Student: The target is an HPt domain-containing protein from Mucispirillum: MKVDMETLAKSTGISNIEQLKGFVNDFFTICSKDLARIPQVIEKGDNEALIRHSHNIYGAAYRLRLEDIKQAAACLVRAANNMETEKYDKLYDELAEVFTTSSLDYKETA

The starting binder is a nanobody, numbered sequentially: QVQLQESGGGLVQAGGSLRLSCAASGSISSNNLRGWYRQAPGKQREFVAISFLDVEDEAGSVKGRFTISRDNAKNTVYLQMNSLEPEDTAVYYCNVILARGRYWGQGTQVTVSA

Here is the predicted structure of the unmutated complex.
């Protein structure tokens, strides 16, 4: 997804652009650790950890109005809450793709 | 287009070591998510290791024995596999996520004999 600071400032209500950049930097740094942990917790069948990591990404994306990441994370959170284990790999792949492509787009324009 | 080429697989006795390499054609950086997965006969593909920014992690079943690393100058990610067990026998795949999407290698066979 495109990460544009002026658009995010309006949608989040955060008028201080340097503070907003700090939050977006923290989002990609902190949530990349959650993203990197998800394949292992799926492999172990640790559904509580799957919910925790995917929900952390969802909540942070929601607060920053990062809508495509939020939607992909929400899909994984819903599947995990419903124990739809057959969907985990596909939904993780979709979340990982949108997260990583958005991170690359943000770093190119920041 | 990015192409991934795994190498370093082979036949090894239990307790031995192998180092897998995944060389990428094209422009790839530490900002790209890279992973190692494996698929044993009759089993689903499973996670082995991941490298993303400053995060490197390995599956619990291989932690302490396998180590992911990379050489950004060579566009290559490595999987150092030590203390190999017959249960590690599988085709090992690497992947990368670019701005355009996720890409997979062709796989390399690792066979560990008792």
């Amino acid at each position: 997804m495109k990460v544009d600071m002026e658009t995010l400032a309006k949608s989040t209500g955060i008028s201080n652009i340097e503070q907003l950049k700090g939050f977006v930097n923290d989002f990609f740094t902190i949530c990349s650790k959650d993203l990197a942990r998800i394949p292992q917790v799926i492999e172990k069948g640790d559904n509580e950890a799957l919910i925790r990591h995917s929900h952390n990404i969802y909540g942070a994306a929601y607060r920053l109005r990062l809508e495509d990441i939020k939607q992909a994370a929400a899909c994984l959170v819903r599947a995990a809450n419903n124990m739809e284990t057959e969907k985990y790999d596909k939904l993780y792949d979709e979340l990982a793709e949108v997260f990583t492509t958005s991170s690359l787009d943000y770093k190119e324009t920041a | 287009q990015v192409q991934l080429q795994e190498s370093g697989g082979g036949l090894v006795q239990a307790g031995g070591s192998l180092r897998l390499s995944c060389a990428a054609s094209g422009s790839i950086s530490s900002n790209n998510l890279r992973g190692w997965y494996r698929q044993a006969p009759g089993k689903q593909r499973e996670f082995v290791a991941i490298s993303f920014l400053d995060v490197e992690d390995e599956a619990g079943s291989v932690k302490g024995r396998f180590t992911i690393s990379r050489d950004n100058a060579k566009n290559t990610v490595y999987l150092q596999m030590n203390s190999l067990e017959p249960e590690d026998t599988a085709v090992y795949y690497c992947n990368v996520i670019l701005a355009r999407g996720r890409y997979w290698g062709q796989g390399t066979q690792v066979t560990v004999s008792a």

All structures and binding outcomes here are computed predictions rather than measurements.

Tell me if p.Asn31Phe/p.Ile97Val compromises binding. The binder's Asn31 grazes target Thr100, Leu104 and Lys107, while its Ile97 rests against target Ala96 and Glu97.

Tutor: Yes, predicted binding is compromised, with no reliable pose. Either substitution could be responsible, and the starting design remains the parent.

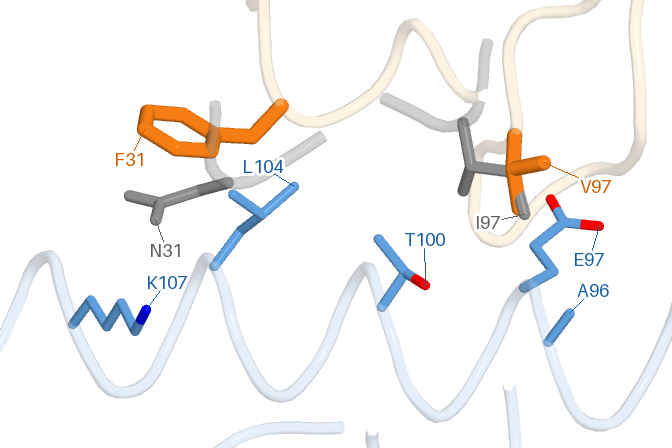
p.Asn31Phe/p.Ile97Val on the parent's pose near target Ala96, Glu97 and Leu104, with old side chains gray, new ones orange and target residues blue. In every panel, a dashed line is a polar contact in that particular model; the description keeps to bonds found in a majority of the models.

Student: Binder Arg102, in CDR3, forms a salt bridge with target Asp93. With p.Arg102Ile, does the binder hold on any differently?

Tutor: Yes, it is predicted to lose hold, and its placement becomes uncertain. Isoleucine cannot pair with a carboxylate, which probably explains the loss.

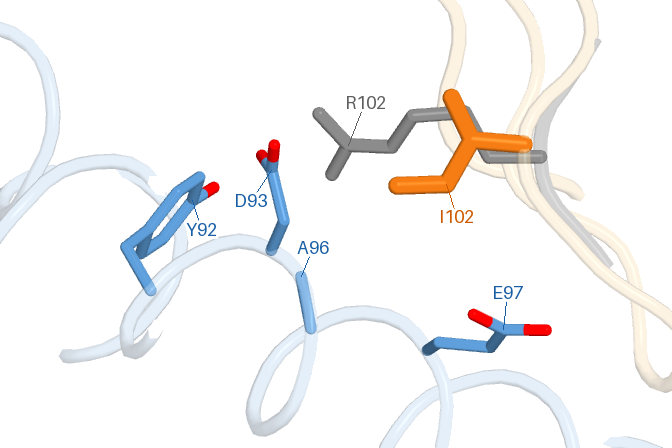
p.Arg102Ile on the parent's pose near target Asp93 and Glu97.

Student: Is binding lower or higher after p.Leu53Lys/p.Ile97Trp/p.Leu98Ile? Binder Leu53 brushes target Ser32 and Lys107, Ile97 meets target Ala96 and Glu97, and Leu98 skims target Thr101.

Tutor: Predicted binding is lower, without a dependable pose. Tryptophan may crowd the helix, or lysine may repel target Lys107, but the effects cannot be separated.

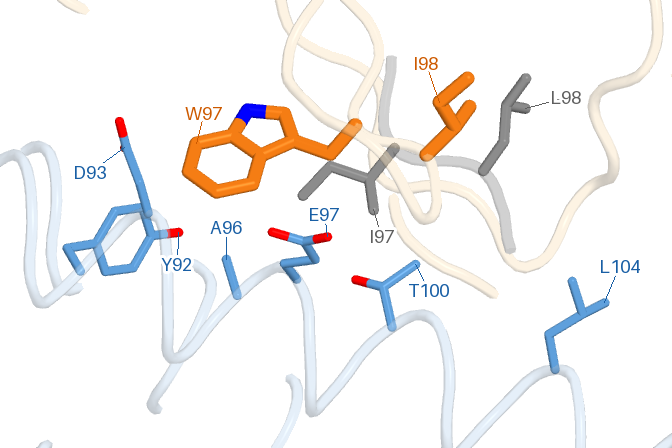
p.Ile97Trp and p.Leu98Ile near target Ala96, Glu97 and Thr100.

Student: Tell me if p.Asn32Ser/p.Leu53Phe compromises binding. Binder Asn32, in CDR1, just reaches target Leu104; Leu53, in CDR2, lightly touches target Ser32 and Lys107.

Tutor: It doesn't; predicted binding strengthens greatly, and this mutant becomes the parent. Phe53 lies against target Phe28, Thr29 and Ser32, while binder Ser32 grazes target Thr100 and Leu104. Binder Leu33, Asp57 and Gly60 gain contacts with target Thr100, Gln40 and Glu43, respectively. The ring may fill space while serine eases the fit, though neither is tested alone.

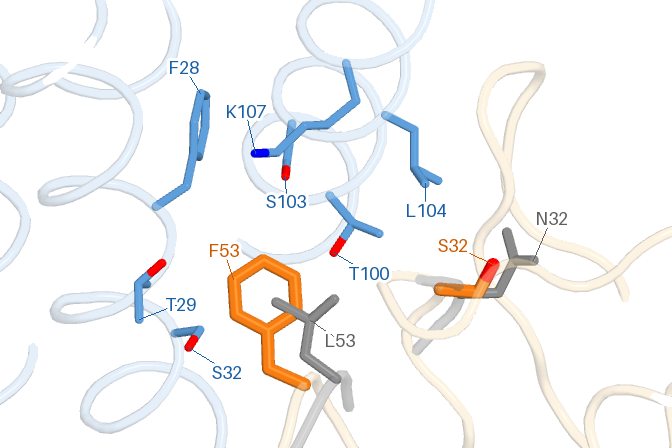
p.Asn32Ser/p.Leu53Phe near target Phe28, Thr29, Ser32 and Leu104.

Student: Does p.Ser32Gln change the hold? That binder serine only brushes target Thr100 and Leu104.

Tutor: Yes, the modelled hold is far weaker, with no trustworthy pose. Despite its light contacts, the position may lack room for a longer side chain.

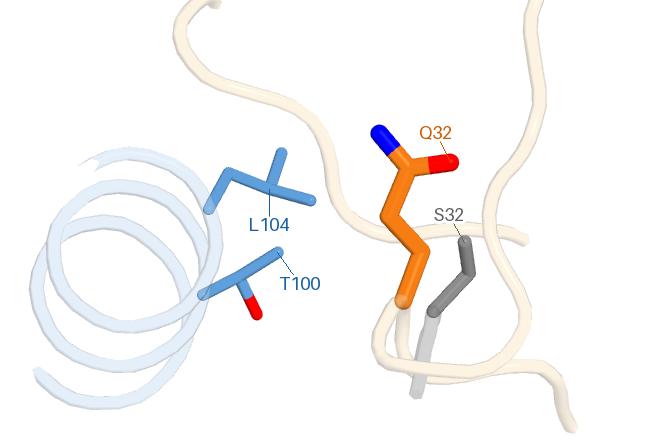
p.Ser32Gln near target Thr100 and Leu104.

Student: Binder Asp57, in CDR2, touches target Gln40 and forms a salt bridge with target Arg37. Is binding lower or higher after p.Asp57Pro?

Tutor: Much lower in the prediction, which settles on no clear pose. Proline removes the charge, but it also restricts the backbone and could distort the loop.

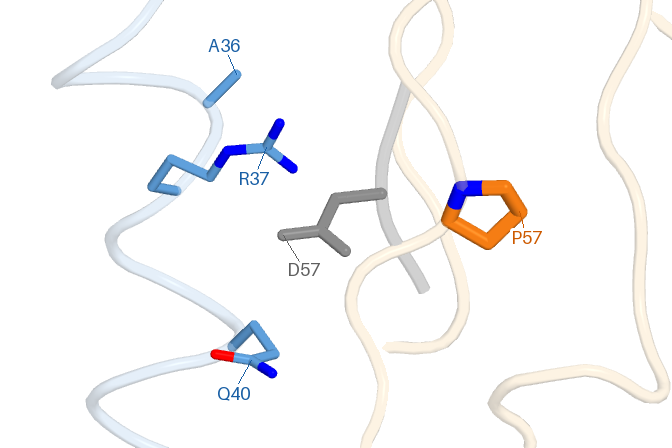
p.Asp57Pro on the parent's pose near target Ala36, Arg37 and Gln40.

Student: Tell me if p.Phe52Val compromises binding. The binder's CDR2 ring sits against target Ser32, Leu35, Phe99 and Thr100.

Tutor: It doesn't; it strengthens predicted binding, giving a new parent. Val52 keeps only target Ser32, but binder Asn31 gains hydrogen bonds to target Ser103, and binder Leu33 reaches target Leu35. Removing bulk may let CDR1 settle closer.

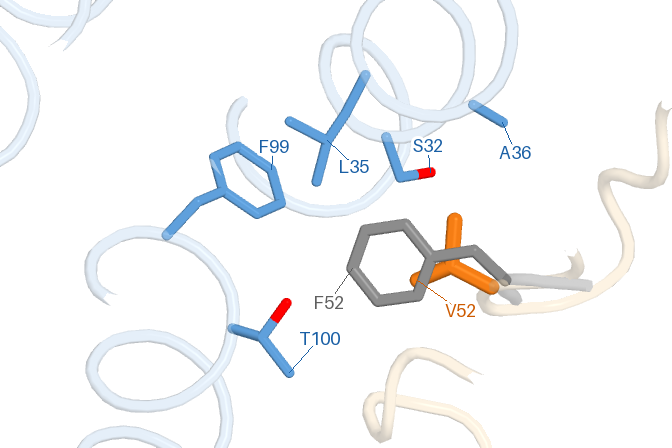
p.Phe52Val near target Ser32, Leu35, Phe99 and Thr100.

Student: With p.Ser32Gln/p.Arg100Ser, does the binder hold on differently? Its Ser32 skims target Thr100 and Leu104, and its Arg100 has no consistent partner.

Tutor: Yes, it is predicted to lose hold badly, and no convincing pose emerges. Glutamine is the likelier cause, given its effect alone.

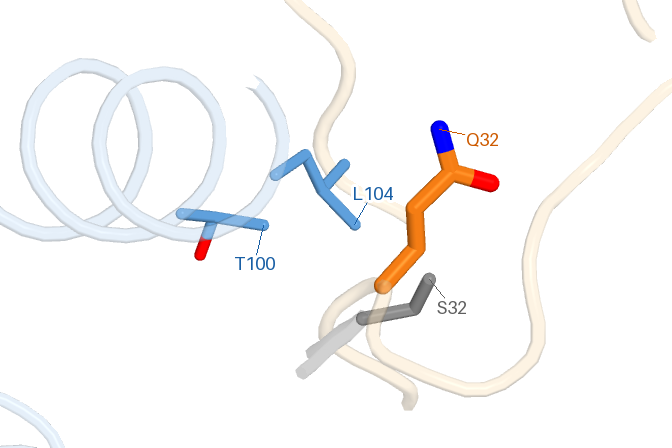
p.Ser32Gln near target Thr100 and Leu104.

Student: Is binding lower or higher after p.Ser29Pro/p.Asp57Tyr/p.Arg100Ser? Binder Ser29 grazes target Leu104 and Lys107, Asp57 pairs with target Arg37, and Arg100 lacks a lasting contact.

Tutor: Higher, as predicted, so this mutant becomes the parent. Pro29 rests on target Leu104, Tyr57 covers target Ala36, Arg37 and Gln40, and Ser100 still has no regular partner. Binder Leu33 shifts from target Leu35 to Ala36, and binder Asn31 loses its bond to the backbone of target Ser103. Binder Ala59 reaches target Glu43, and binder Arg102 adds a salt bridge to target Glu97. Broader packing may help, but no substitution can be credited alone.

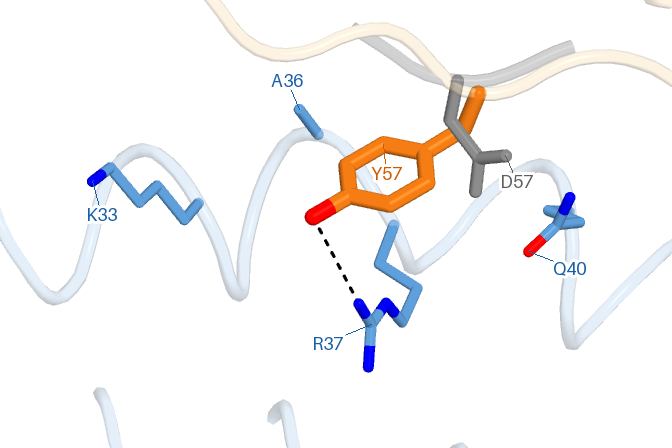
p.Asp57Tyr near target Ala36, Arg37 and Gln40.

Student: Tell me if p.Phe53Asn/p.Arg102Leu compromises binding. Binder Phe53 lies against target Thr29 and Ser32; Arg102 pairs with target Asp93 and Glu97.

Tutor: Yes, predicted binding is severely compromised, leaving the pose unresolved. Losing arginine's charge probably hurts again, and losing the ring may add to it.

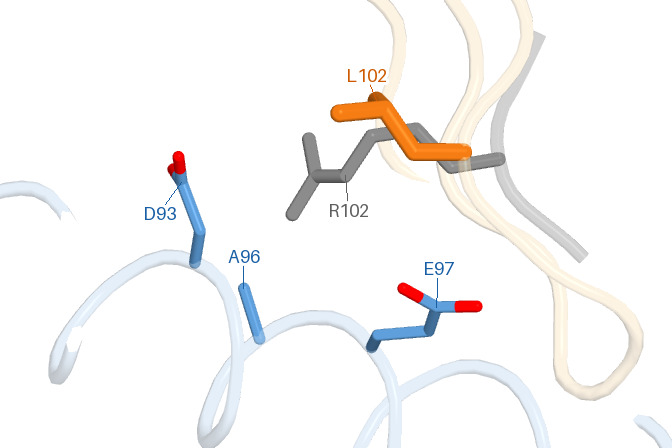
p.Arg102Leu on the parent's pose near target Asp93 and Glu97.

Student: Does p.Leu98Val/p.Ala99Leu change the hold? Both CDR3 residues brush target Thr101 and Leu104, and Ala99 also brushes target Glu108.

Tutor: Not really; the computed hold is about the same, so the parent stays. Val98 keeps its light contacts, and Leu99 leans on target Leu104, Asp105 and Glu108. Binder Asn31 regains its bond to the backbone of target Ser103, but binder Arg102 loses its bridge to target Glu97. Gains and losses may cancel.

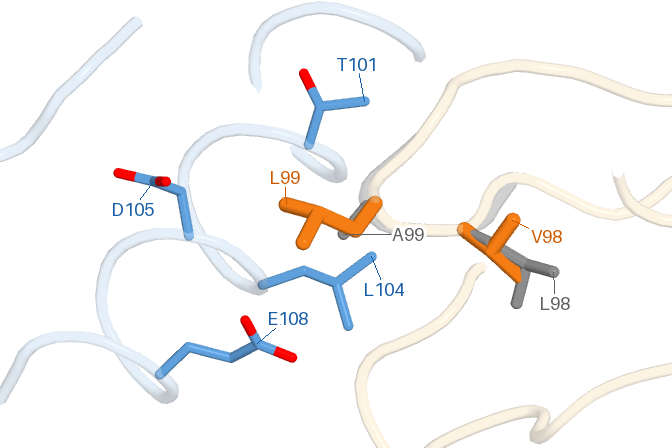
p.Leu98Val/p.Ala99Leu near target Thr101, Leu104, Asp105 and Glu108.

Student: Binder Tyr57 covers target Ala36, Arg37 and Gln40. Is binding lower or higher after p.Tyr57Ser?

Tutor: Neither; predicted binding is essentially the same, and tyrosine stays. Ser57 hydrogen-bonds to the backbone of target Ala36, and binder Ile50 gains target Pro39, while binder Leu33 and Ala59 lose target Ala36 and Glu43. Evidently neither a ring nor a negative charge is essential here, suggesting that proline's problem was backbone shape.

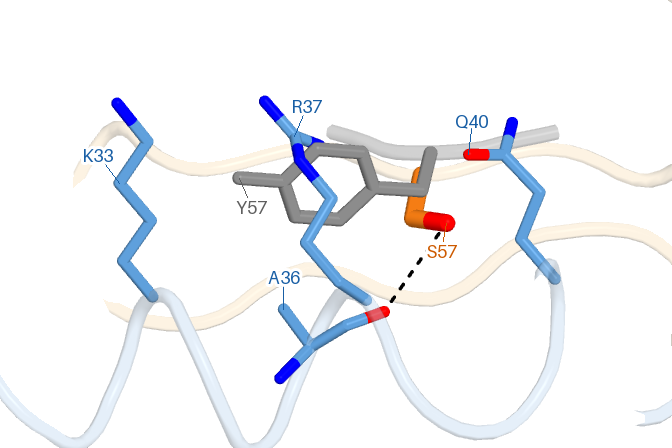
p.Tyr57Ser near target Ala36, Arg37 and Gln40.

Student: Tell me if p.Val52Asp/p.Tyr57Ile/p.Ile97Ala compromises binding. Binder Val52 touches target Ser32; Tyr57 meets target Ala36, Arg37 and Gln40; Ile97 meets target Ala96, Glu97 and Thr100.

Tutor: Yes, predicted binding drops sharply, with no credible pose. Burying aspartate or stripping away Ile97's packing could each be costly, though neither is isolated.

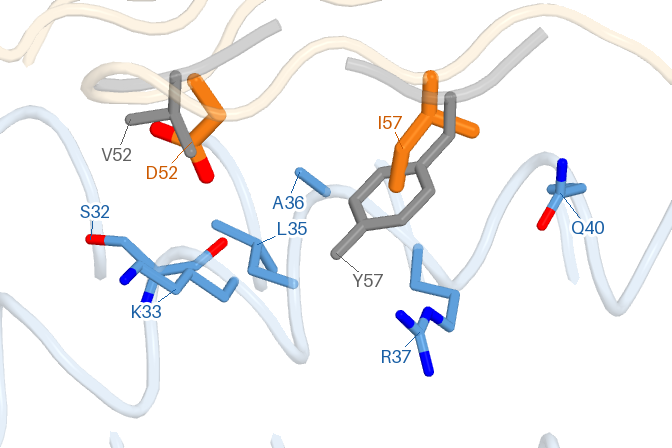
p.Val52Asp and p.Tyr57Ile on the parent's pose near target Ser32, Ala36 and Arg37.

Student: With p.Val55Trp/p.Ile97Leu, does the binder hold on differently? Its Val55 rests on target Lys33, and its Ile97 on target Ala96, Glu97 and Thr100.

Tutor: Yes, the expected hold is much weaker, and the pose is uncertain. Tryptophan may be too large, or leucine's different branching may fit poorly.

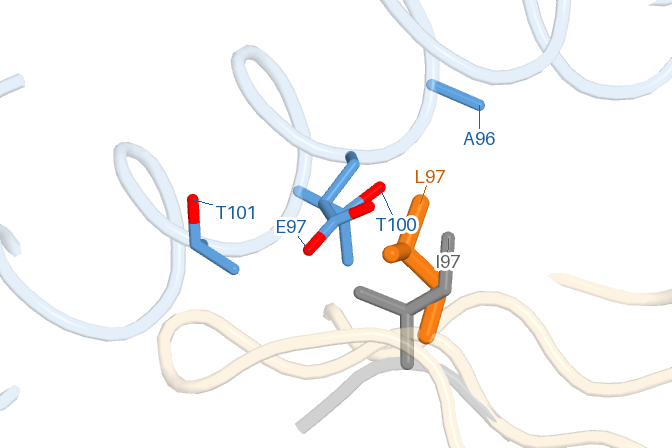
p.Ile97Leu on the parent's pose near target Ala96, Glu97 and Thr100.

Student: Is binding lower or higher after p.Asn31Gln/p.Ile50Tyr/p.Val52Leu? Binder Asn31 hydrogen-bonds to target Ser103 and touches target Leu104, while Ile50 and Val52 meet target Ala36 and Ser32, respectively.

Tutor: Far lower in the prediction, with no reliable placement. Every substitution enlarges a contacting side chain, so crowding is plausible.

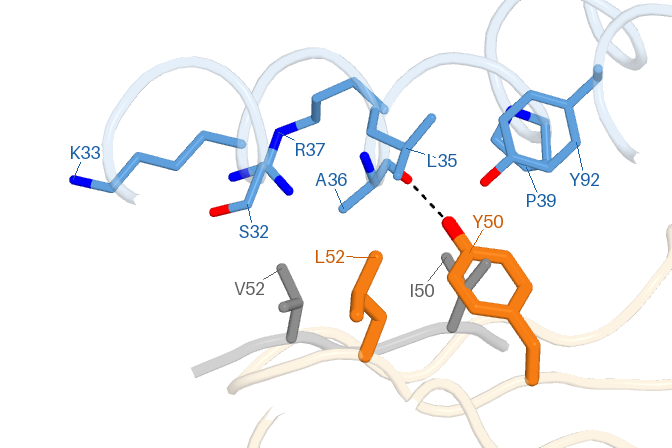
p.Ile50Tyr and p.Val52Leu near target Ser32, Leu35, Ala36 and Pro39.

Student: Tell me if p.Ser32Gln/p.Tyr57Asp/p.Ala99Arg compromises binding. Binder Ser32 grazes target Thr100 and Leu104; Tyr57 covers target Ala36, Arg37 and Gln40; Ala99 skims target Thr101, Leu104 and Glu108.

Tutor: Yes, predicted binding is heavily compromised. Asp57 pairs with target Arg37, and Arg99 with target Asp105 and Glu108, though it also approaches the positive target Lys2. Binder Val52 and Phe53 gain packing, but Leu33, Ala59 and Arg102 lose contacts. Gln32 just touches target Thr100. The contacts don't clearly explain so large a drop, but glutamine's earlier results make it a suspect.

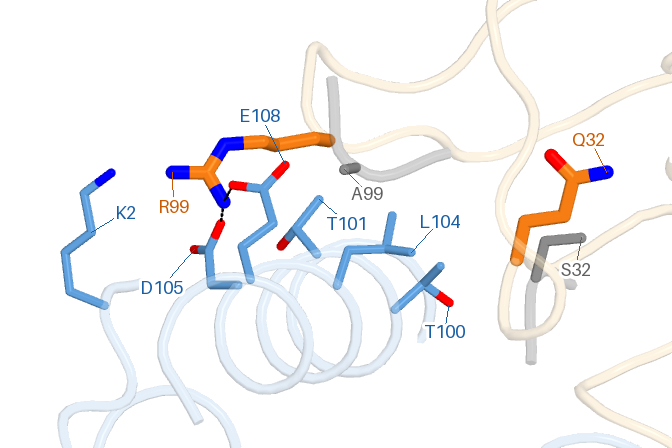
p.Ser32Gln and p.Ala99Arg near target Lys2, Thr100, Asp105 and Glu108.

Student: Which design comes out best?

Tutor: The parent carrying p.Ser29Pro/p.Asn32Ser/p.Phe52Val/p.Leu53Phe/p.Asp57Tyr/p.Arg100Ser. It is predicted to bind far better than the start, with a confidently modelled interface: QVQLQESGGGLVQAGGSLRLSCAASGSIPSNSLRGWYRQAPGKQREFVAISVFDVEYEAGSVKGRFTISRDNAKNTVYLQMNSLEPEDTAVYYCNVILASGRYWGQGTQVTVSA

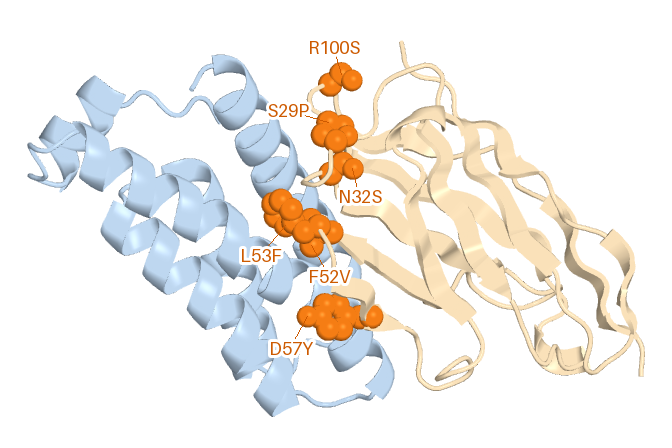
The final complex, with the target pale blue, the binder pale orange and side chains differing from the start as orange spheres.

Student: What does this target want from a binder?

Tutor: The predictions favor close packing along its helices, plus a positive charge, binder Arg102, facing target Asp93 and Glu97. In CDR2, they favor compact Val52 beside target Ser32 and, less certainly, aromatic Phe53 over target Thr29 and Ser32. Binder Ile50 and Val55 supply nonpolar contacts to target Ala36 and Lys33, and framework Phe47 covers target Pro39 and Gln40. Binder position 57 accepts tyrosine or serine.

In CDR1, they favor small Ser32, with Pro29 against target Leu104 and polar Asn31 bonding to target Ser103. Binder Ile97 seems worth keeping against target Ala96, Glu97 and Thr100, although it is never changed alone.

They disfavor glutamine at binder position 32, proline at 57, nonpolar replacements at 102 and, more tentatively, extra bulk around 50 to 52. Added contacts at binder position 99 bring no evident predicted gain.